Client: The target is a response regulator from the bacterium Fulvivirga, a signalling protein of a family typically switched by phosphorylation, and the sequence here may be only one domain of it. The binder is a minibinder of 63 residues.
Target sequence: MKDTPLILLVEDDDIDAFIVHTMLLKFCGNCNIIRLKNGAEATDYFKNNTNQRPSIVLLDLIMPRMDGKEFLSEMQKDGELSKLPIVILSSSSSFCDMQECEDKGVLKYFVKPLTPDISKEIIHLASVA
Starting binder: MRTLRALGYLRFFSDRSRGSRAERLRAADAAARAILREAFGLSPRHPRFPRLRRKLTFAIFVD

This is the structural model for those sequences.
Amino acid sequence: MKDTPLILLVEDDDIDAFIVHTMLLKFCGNCNIIRLKNGAEATDYFKNNTNQRPSIVLLDLIMPRMDGKEFLSEMQKDGELSKLPIVILSSSSSFCDMQECEDKGVLKYFVKPLTPDISKEIIHLASVA
Amino acid sequence: MRTLRALGYLRFFSDRSRGSRAERLRAADAAARAILREAFGLSPRHPRFPRLRRKLTFAIFVD
């Protein structure tokens, strides 16, 4: 019943999302990856799928329609959503961004570009959550 | 539609990619260019094309 990691990928660019999807599946052939375009779609997903909790949420902080930091803050305020493991994959290498996310309890912060090593670590995190 | 078409190109590459490292890299690049042009409709002259080509080629190529 529960034997396949579910990764929610929040990424607004179709081609970048396809690249991430392609890379992750190289290292986990049976992972379930659901791509959502922004934080609003992720919020709607959680409202509509309370019985299908993801193993992790892979979040891009830099999104045109929704500030990923704002989304992260909203998740912290909800008692059940604050327990979800969040992994950041962002183009920002700013120490302030990294520290802010760590202070908010994200599981890990990765800086783009997505590499095989980062991909393997993401999948490991999804499998142990 | 675009994701399904792109996956078709990936399956075709996977079925045919058994040569030397150089041959596999050329096949991955050809697949990446086809996916960008044919599945996503991105012109080879588009400013984003070279960067996306390199990223997708790498994602296809790695084991």
């Amino acid at each position: 019943m529960k034997d396949t990691p579910l990764i929610l990928l929040v990424e607004d660019d179709d081609i970048d999302a396809f690249i991430v999807h392609t890379m992750l599946l190289k290292f986990c052939g049976n992972c379930n990856i659901i791509r959502l375009k922004n934080g609003a779609e992720a919020t709607d997903y959680f409202k509509n799928n309370t019985n299908q909790r993801p193993s992790i949420v892979l979040l891009d902080l830099i999104m045109p329609r929704m500030d990923g930091k704002e989304f992260l803050s909203e998740m912290q305020k909800d008692g059940e959503l604050s327990k979800l493991p969040i992994v950041i994959l962002s183009s920002s290498s700013s120490f302030c961004d990294m520290q802010e996310c760590e202070d908010k309890g994200v599981l890990k912060y990765f800086v783009k570009p997505l590499t095989p090593d980062i991909s393997k670590e993401i999948i490991h995190l999804a499998s142990v959550a | 539609m675009r994701t399904l078409r792109a996956l078709g190109y990936l399956r075709f590459f996977s079925d045919r990619s058994r040569g030397s490292r150089a041959e596999r890299l050329r096949a991955a690049d050809a697949a990446a260019r086809a996916i960008l042009r044919e599945a996503f409709g991105l012109s080879p002259r588009h400013p984003r094309f070279p960067r996306l080509r390199r990223k997708l080629t790498f994602a296809i190529f790695v084991d």
Which part of the target does the binder sit on?

Consultant: Mostly one helix, running from target D14 to K26, plus a nearby loop around target P113, L114 and P116. The helix offers a greasy strip, with target I15, F18, I19 and M23 along it. Acidic residues D13, D14 and D16 lie toward its start, and basic K26 lies at its far end. The binder answers with three helices. The structures are predictions, and so are the outcomes: each effect on binding is a calculated judgment, based on how a structure prediction model rates the interface. Nothing here is measured.

Client: Take the starting design as the incumbent. The first candidate pairs two binder swaps, F58Y and F61L. What do the old residues do?

Consultant: F58, on the third helix, packs against target M23 and P116. F61, in the tail after it, only grazes target K26. With both swaps made, computed binding goes down, so the incumbent stays. Y58 keeps target P116 but loses M23, while L61 touches K26 as lightly as F61 does. The lost M23 contact is a plausible reason, though the pair doesn't separate the two swaps.

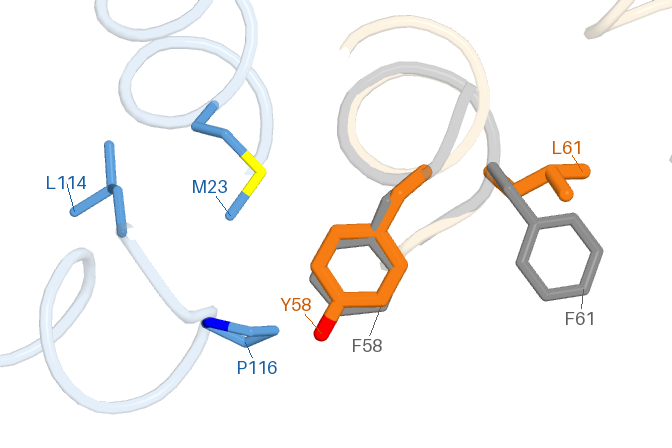
Close-up of F58Y and F61L beside target M23, L114 and P116, with the old side chains in gray, the new ones in orange and the target's residues in blue. Here and below, any dashes link polar atoms that lie close in one sampled model; the text counts only contacts that most of the models share.

Client: The next candidate puts tryptophan at two places, L7W and I35W. Where are they?

Consultant: L7 is on the first helix and I35 on the second, and both pack on target F18. The double swap is predicted to destabilize the complex severely. The model no longer settles on a trustworthy placement, so there are no new contacts to read. Perhaps two large ring systems crowd the space around F18, but the candidate can't say which one does the harm. Neither is kept.

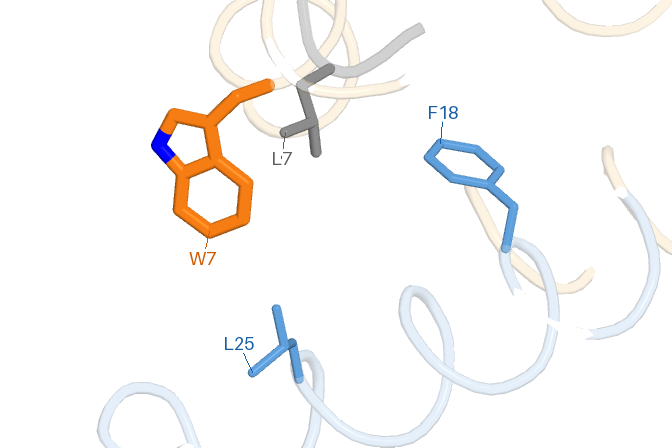
Close-up of L7W, laid onto the earlier design's pose, with target F18 and L25 drawn.

Client: Now L7F together with F40Y. That keeps an aromatic ring at 40 and adds one at 7.

Consultant: L7 still packs on target F18. F40, on the second helix, lies against target D14, I15 and F18. Predicted affinity falls a long way, again without a dependable pose. One possible reason is that tyrosine's hydroxyl brings polarity into a largely greasy contact, but L7F could equally be at fault. The incumbent is unchanged.

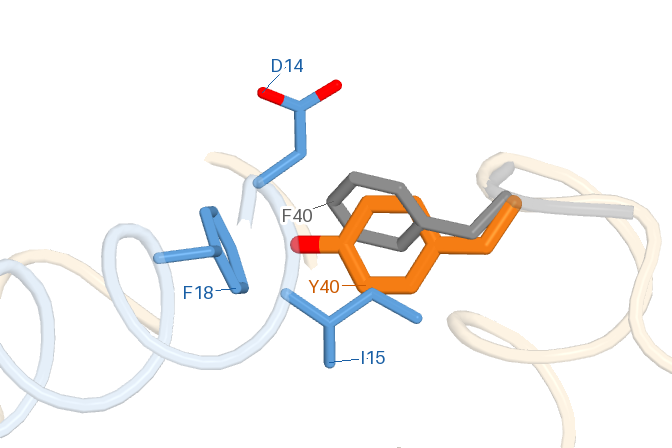
Close-up of F40Y, laid onto the earlier design's pose, with target D14, I15 and F18 drawn.

Client: Position 7 comes up alone this time: L7R, a charged side chain in place of the leucine on target F18.

Consultant: Predicted affinity rises, and L7R is carried forward into a new incumbent. R7 gives up the F18 packing and forms a hydrogen bond to target H21. Elsewhere, the binder's V62 moves from target P116 to K26. The likely reason is that a polar side chain finds a polar partner here, which leucine can't use.

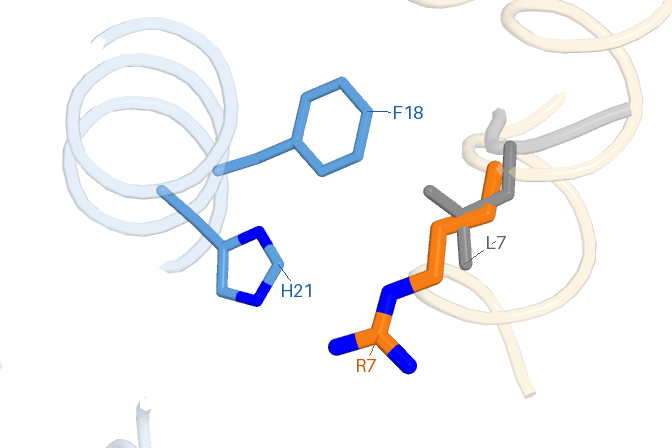
Close-up of L7R, with target F18 and H21 drawn.

Client: On that incumbent, the next candidate combines A59Y and D63R. What is at stake?

Consultant: A59, on the third helix, packs against target T22 and M23. D63, the binder's last residue, makes only slight contact with target F27. The combination is computed to be strongly unfavorable, and the binder loses any reliable placement. Tyrosine is far larger than alanine, so a lack of room at 59 is a fair guess, though D63R isn't cleared by this result. Both swaps are dropped.

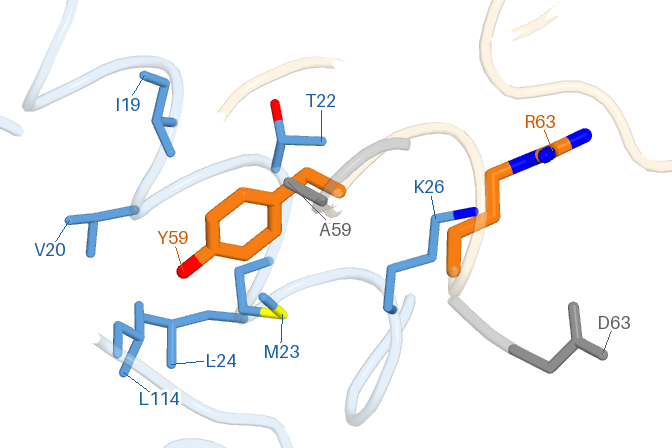
Close-up of A59Y and D63R, laid onto the earlier design's pose, with target I19, V20, T22, M23, L24, K26 and L114 drawn.

Client: Position 63 returns as D63Y, joined by L52Y. What does L52 touch?

Consultant: L52, on the third helix, packs on target I15, and D63 still has only its faint touch on F27. Predicted affinity hardly moves, so the incumbent stays. Yet the pose shifts. Y52 packs on target D13 and I15 and hydrogen-bonds to D13, while Y63 packs on target T22, M23 and K26 and adds a backbone hydrogen bond to K26. Against that, the binder's R48 loses a salt bridge with target D16, K55 loses its packing on I19, and F58 leaves M23. Gains and losses may simply offset each other.

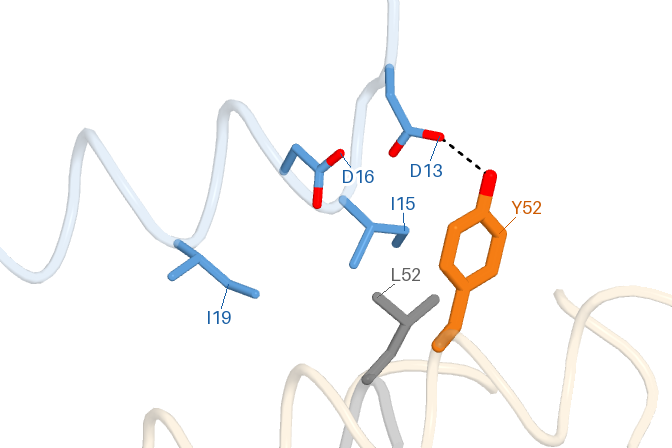
Close-up of L52Y, with target D13, I15, D16 and I19 drawn.

Client: Position 52 again, now as L52V, with A27Q on the second helix.

Consultant: L52 has the same packing on target I15, and A27 has no steady contact with the target. Computed binding goes up, and both swaps join L7R in the incumbent. V52 stays on I15, Q27 still touches nothing steadily, and the binder's L42 now reaches I15 too. On the other side of the ledger, K55 loses a salt bridge with target D16. The smaller valine might make room for L42, but the contacts don't fully explain the gain, and the two swaps aren't separated.

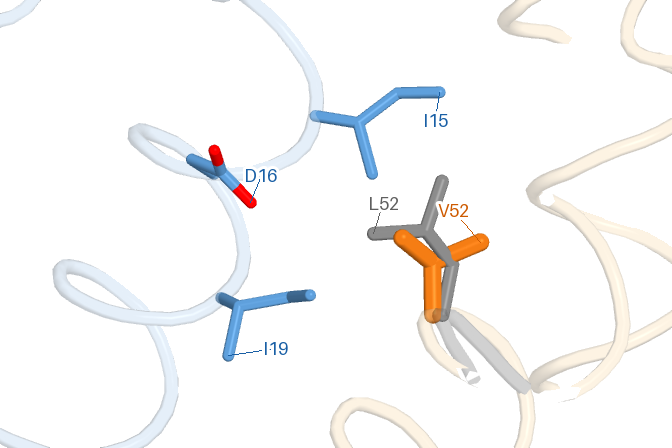
Close-up of L52V, with target I15, D16 and I19 drawn.

Client: The next candidate changes charge at two places on the third helix: K55D and F58R.

Consultant: K55 now only packs on target I19, and F58 packs on target M23 and P116. Predicted affinity increases, and both swaps are carried forward. D55 remains on I19. R58 holds on to M23, the contact that Y58 loses, and its backbone hydrogen-bonds to target K26. That retained packing may be why a charged residue is acceptable at 58. Around them, the binder's R51 gains a salt bridge with target D16, V52 reaches I19, and F61 takes up a backbone hydrogen bond to K26 as I60 and V62 lose theirs. Which swap brings the benefit stays open.

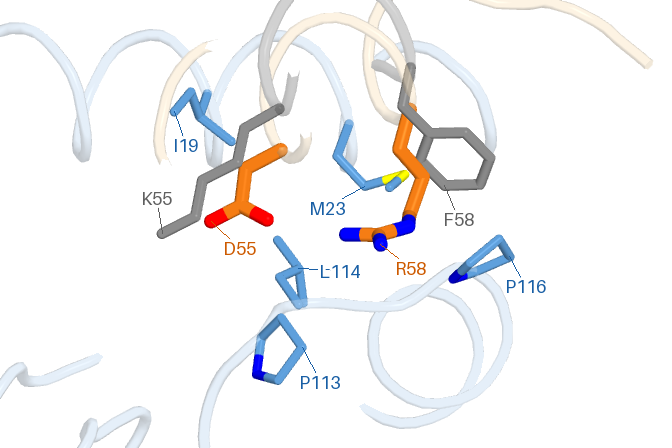
Close-up of F58R and K55D, with target I19, M23, P113, L114 and P116 drawn.

Client: So the incumbent has L7R, A27Q, L52V, K55D and F58R. Next come L56P and I60M.

Consultant: L56, in the middle of the third helix, packs on target F18 and I19. I60 has only marginal contact with target T22 and K26. The candidate is predicted to destabilize the complex by a large margin, with no placement worth interpreting. Proline tends to break helices, which makes L56P the natural suspect, although I60M comes along with it. The incumbent holds.

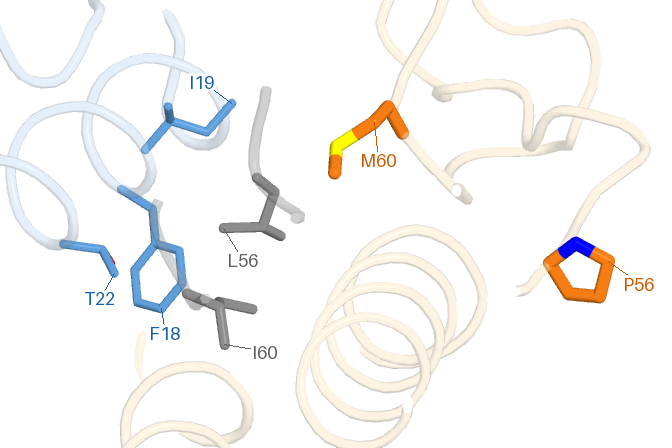
Close-up of L56P and I60M, laid onto the earlier design's pose, with target F18, I19 and T22 drawn.

Client: What about a trade in size: F40L, smaller, with L56W, larger?

Consultant: Both old residues meet at target F18; F40 also lies on target D14 and I15, and L56 on I19. Predicted affinity drops sharply, and the model can't place the binder with any assurance. The likely trouble is that the new sizes no longer fit around F18, but nothing here divides the blame. Neither swap is kept.

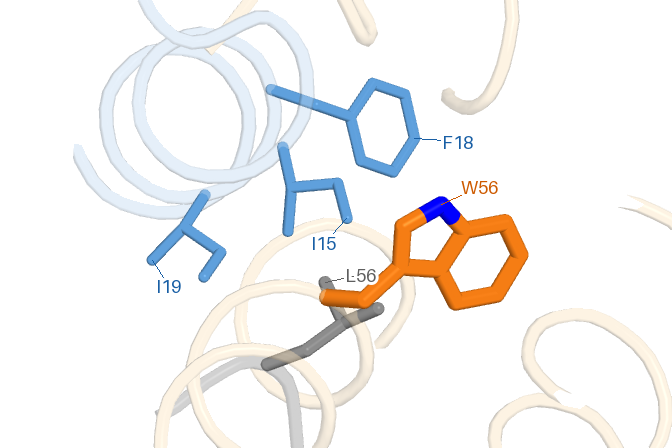
Close-up of L56W, laid onto the earlier design's pose, with target I15, F18 and I19 drawn.

Client: A single swap next, R48L, which exchanges a charge for grease.

Consultant: R48, near the start of the third helix, forms a salt bridge with target D13. Without it, computed binding goes down drastically and the pose can't be trusted. Leucine has no charge to offer D13, which is the probable reason, and here no second swap clouds the reading. R48 stays.

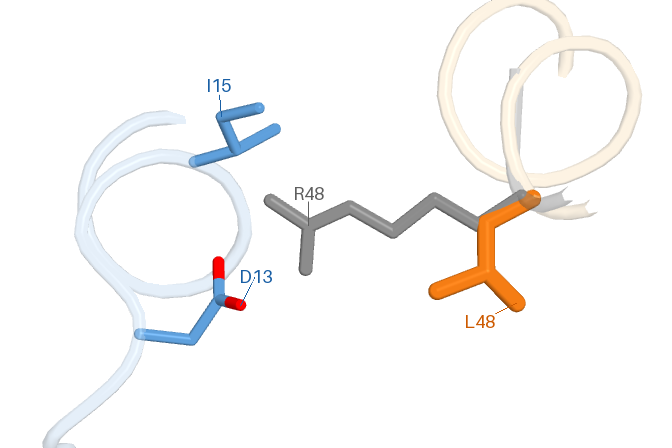
Close-up of R48L, laid onto the earlier design's pose, with target D13 and I15 drawn.

Client: Another arginine, this time at the start of the first helix: R2Y.

Consultant: R2 makes a salt bridge with target D14. The swap is computed to be unfavorable, so the incumbent stays. Y2 is far from idle: its side chain hydrogen-bonds to the backbone of D14 and packs on target A17, F18 and H21. Nearby, the binder's T3 hydrogen-bonds to H21, R5 packs on F18 and A6 on T22. However, I35 leaves F18 and V52 leaves I19. The new contacts apparently don't make up for the lost charge pairing.

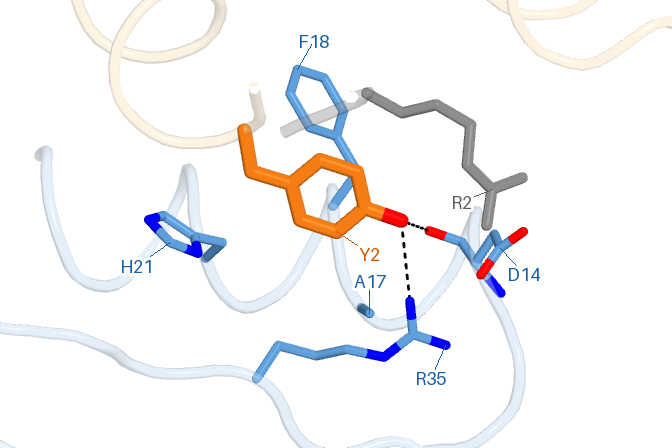
Close-up of R2Y, with the old binder laid onto the new pose and target D14, A17, F18, H21 and R35 drawn.

Client: F40L reappears, now with D55N.

Consultant: F40 still covers target D14, I15 and F18, and D55 packs on target I19. Together the swaps bring a steep fall in predicted affinity, and no firm pose comes out. Leucine lacks phenylalanine's broad ring, a reasonable explanation that also suits the earlier F40L pair. Still, D55N may contribute. The incumbent is unchanged.

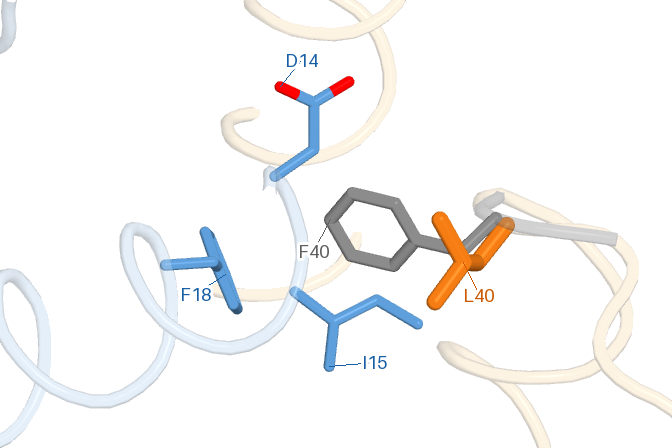
Close-up of F40L, laid onto the earlier design's pose, with target D14, I15 and F18 drawn.

Client: The next candidate trims two contacts at once, L10A and R51Q.

Consultant: L10, on the first helix, packs on target F18, and R51, on the third, has its salt bridge with target D16. Predicted affinity decreases, though not catastrophically, and neither swap is adopted. A10 and Q51 both lack steady target contact. The binder's L4 moves onto F18, but A6 leaves it. Alanine is probably too short to replace leucine's packing, while the share owed to R51Q is unknown.

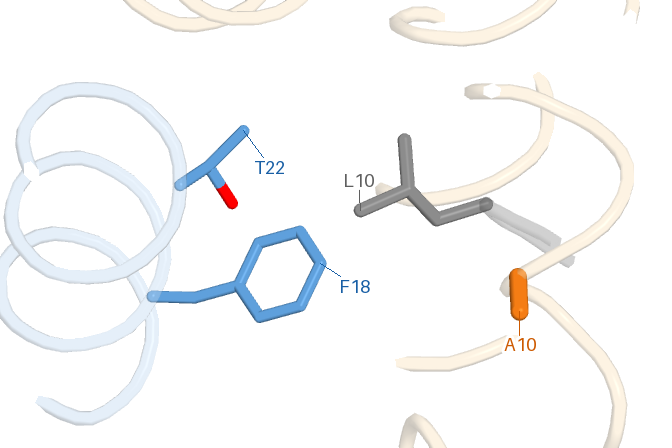
Close-up of L10A, with target F18 and T22 drawn.

Client: Position 59 by itself now: A59R.

Consultant: A59 packs on target T22 and M23, and its backbone hydrogen-bonds to target K26. The swap is predicted to destabilize the complex profoundly, leaving no credible pose. Size is the likeliest culprit, since arginine, like tyrosine before it, is much bigger than alanine. This time the swap stands alone, so the penalty belongs to position 59.

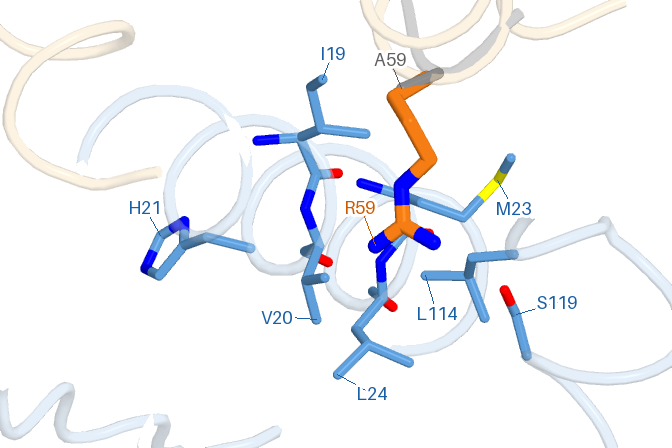
Close-up of A59R, laid onto the earlier design's pose, with target I19, V20, H21, M23, L24, L114 and S119 drawn.

Client: And F40L with L56G?

Consultant: The old pair is the one around target F18, with F40 also on D14 and I15 and L56 also on I19. The result is a very large loss in computed binding, once more with no usable placement. Glycine has no side chain to pack and loosens helices, so L56G could do much of this, but F40L remains a suspect. The incumbent keeps F40 and L56.

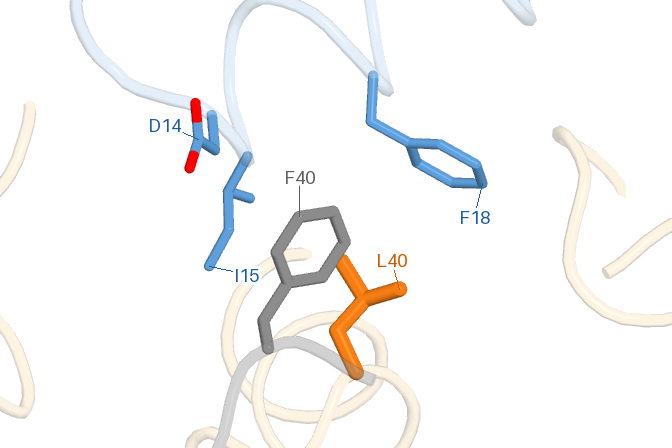
Close-up of F40L, with target D14, I15 and F18 drawn.

Client: A gentler-looking swap: R51K, one basic residue for another.

Consultant: R51 holds the salt bridge with target D16. Predicted affinity stays about level, and the incumbent is retained. K51 makes no steady contact, and the binder's V52 loses target I19, so the contacts alone would suggest a loss. Keeping the positive charge near an acidic patch may be enough.

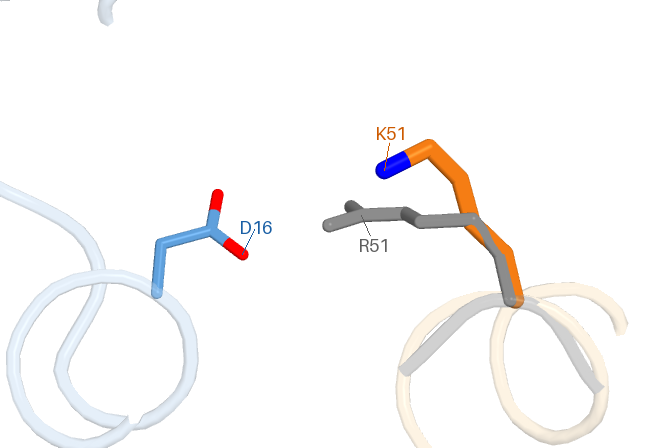
Close-up of R51K, with target D16 drawn.

Client: Then L10A once more, this time with D55R.

Consultant: L10 packs on target F18 and D55 on target I19. The pair is computed to be unfavorable, and the incumbent stands. A10 has no steady contact, whereas R55 still packs on I19. The binder's F13 gains target T22, but A6 leaves F18, R51 loses its salt bridge with D16 and V52 loses I19. As in the earlier L10A pair, the missing leucine is a plausible cause, with D55R not excluded.

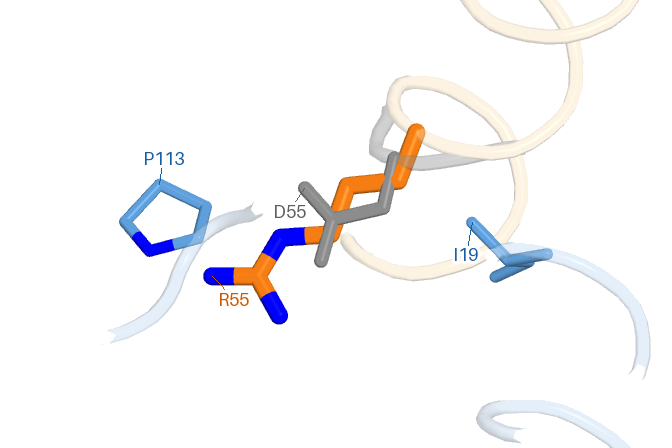
Close-up of D55R, with target I19 and P113 drawn.

Client: Which design is best overall?

Consultant: The incumbent with L7R, A27Q, L52V, K55D and F58R. Its predicted affinity is far above the starting design's, and its modelled interface is confident. Whether it binds in reality is unknown.
Final binder: MRTLRARGYLRFFSDRSRGSRAERLRQADAAARAILREAFGLSPRHPRFPRVRRDLTRAIFVD

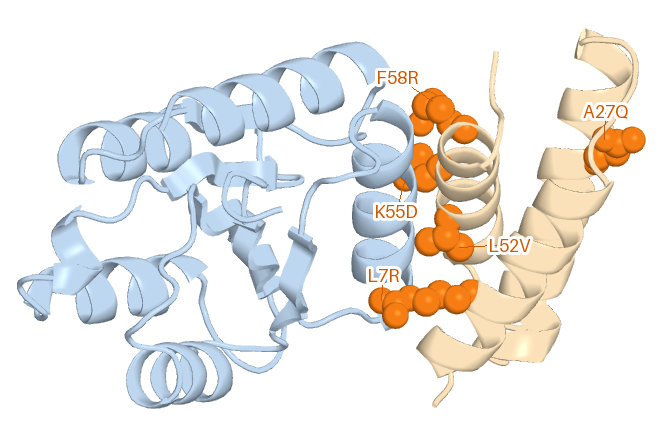
The whole final complex, with the target in pale blue, the binder in pale orange and the side chains that differ from the start as orange spheres.

Client: What, then, does this target want from a binder?

Consultant: The predictions favor a greasy core around target F18, framed by positive charge. At the core, they favor phenylalanine at 40 and leucine at 56. Every candidate that alters either one fares far worse, though always with a second swap present. Leucine at 10 also looks useful, since both pairs containing L10A lose affinity.

At the acidic end, arginine is favored at 48 and at 2, facing target D13 and D14; single swaps support both, with the heavier penalty at 48. Position 51 accepts lysine as well as arginine, so a basic residue seems sufficient there and the modelled salt bridge dispensable.

Toward target M23 and K26, position 59 calls for something small: arginine alone is ruinous in the model, and tyrosine fails in a pair. Position 58 can be arginine, provided it keeps its packing on M23. Position 7 favors arginine over leucine, although its hydrogen bond to H21 is not among the final design's listed contacts. Valine at 52 and aspartate at 55 belong to improved pairs, so their own shares are uncertain.

What the predictions advise against is bulk at 59, helix-disrupting residues at 56, and greasy replacements for the arginine facing D13. More contacts don't guarantee a better design either, as R2Y shows.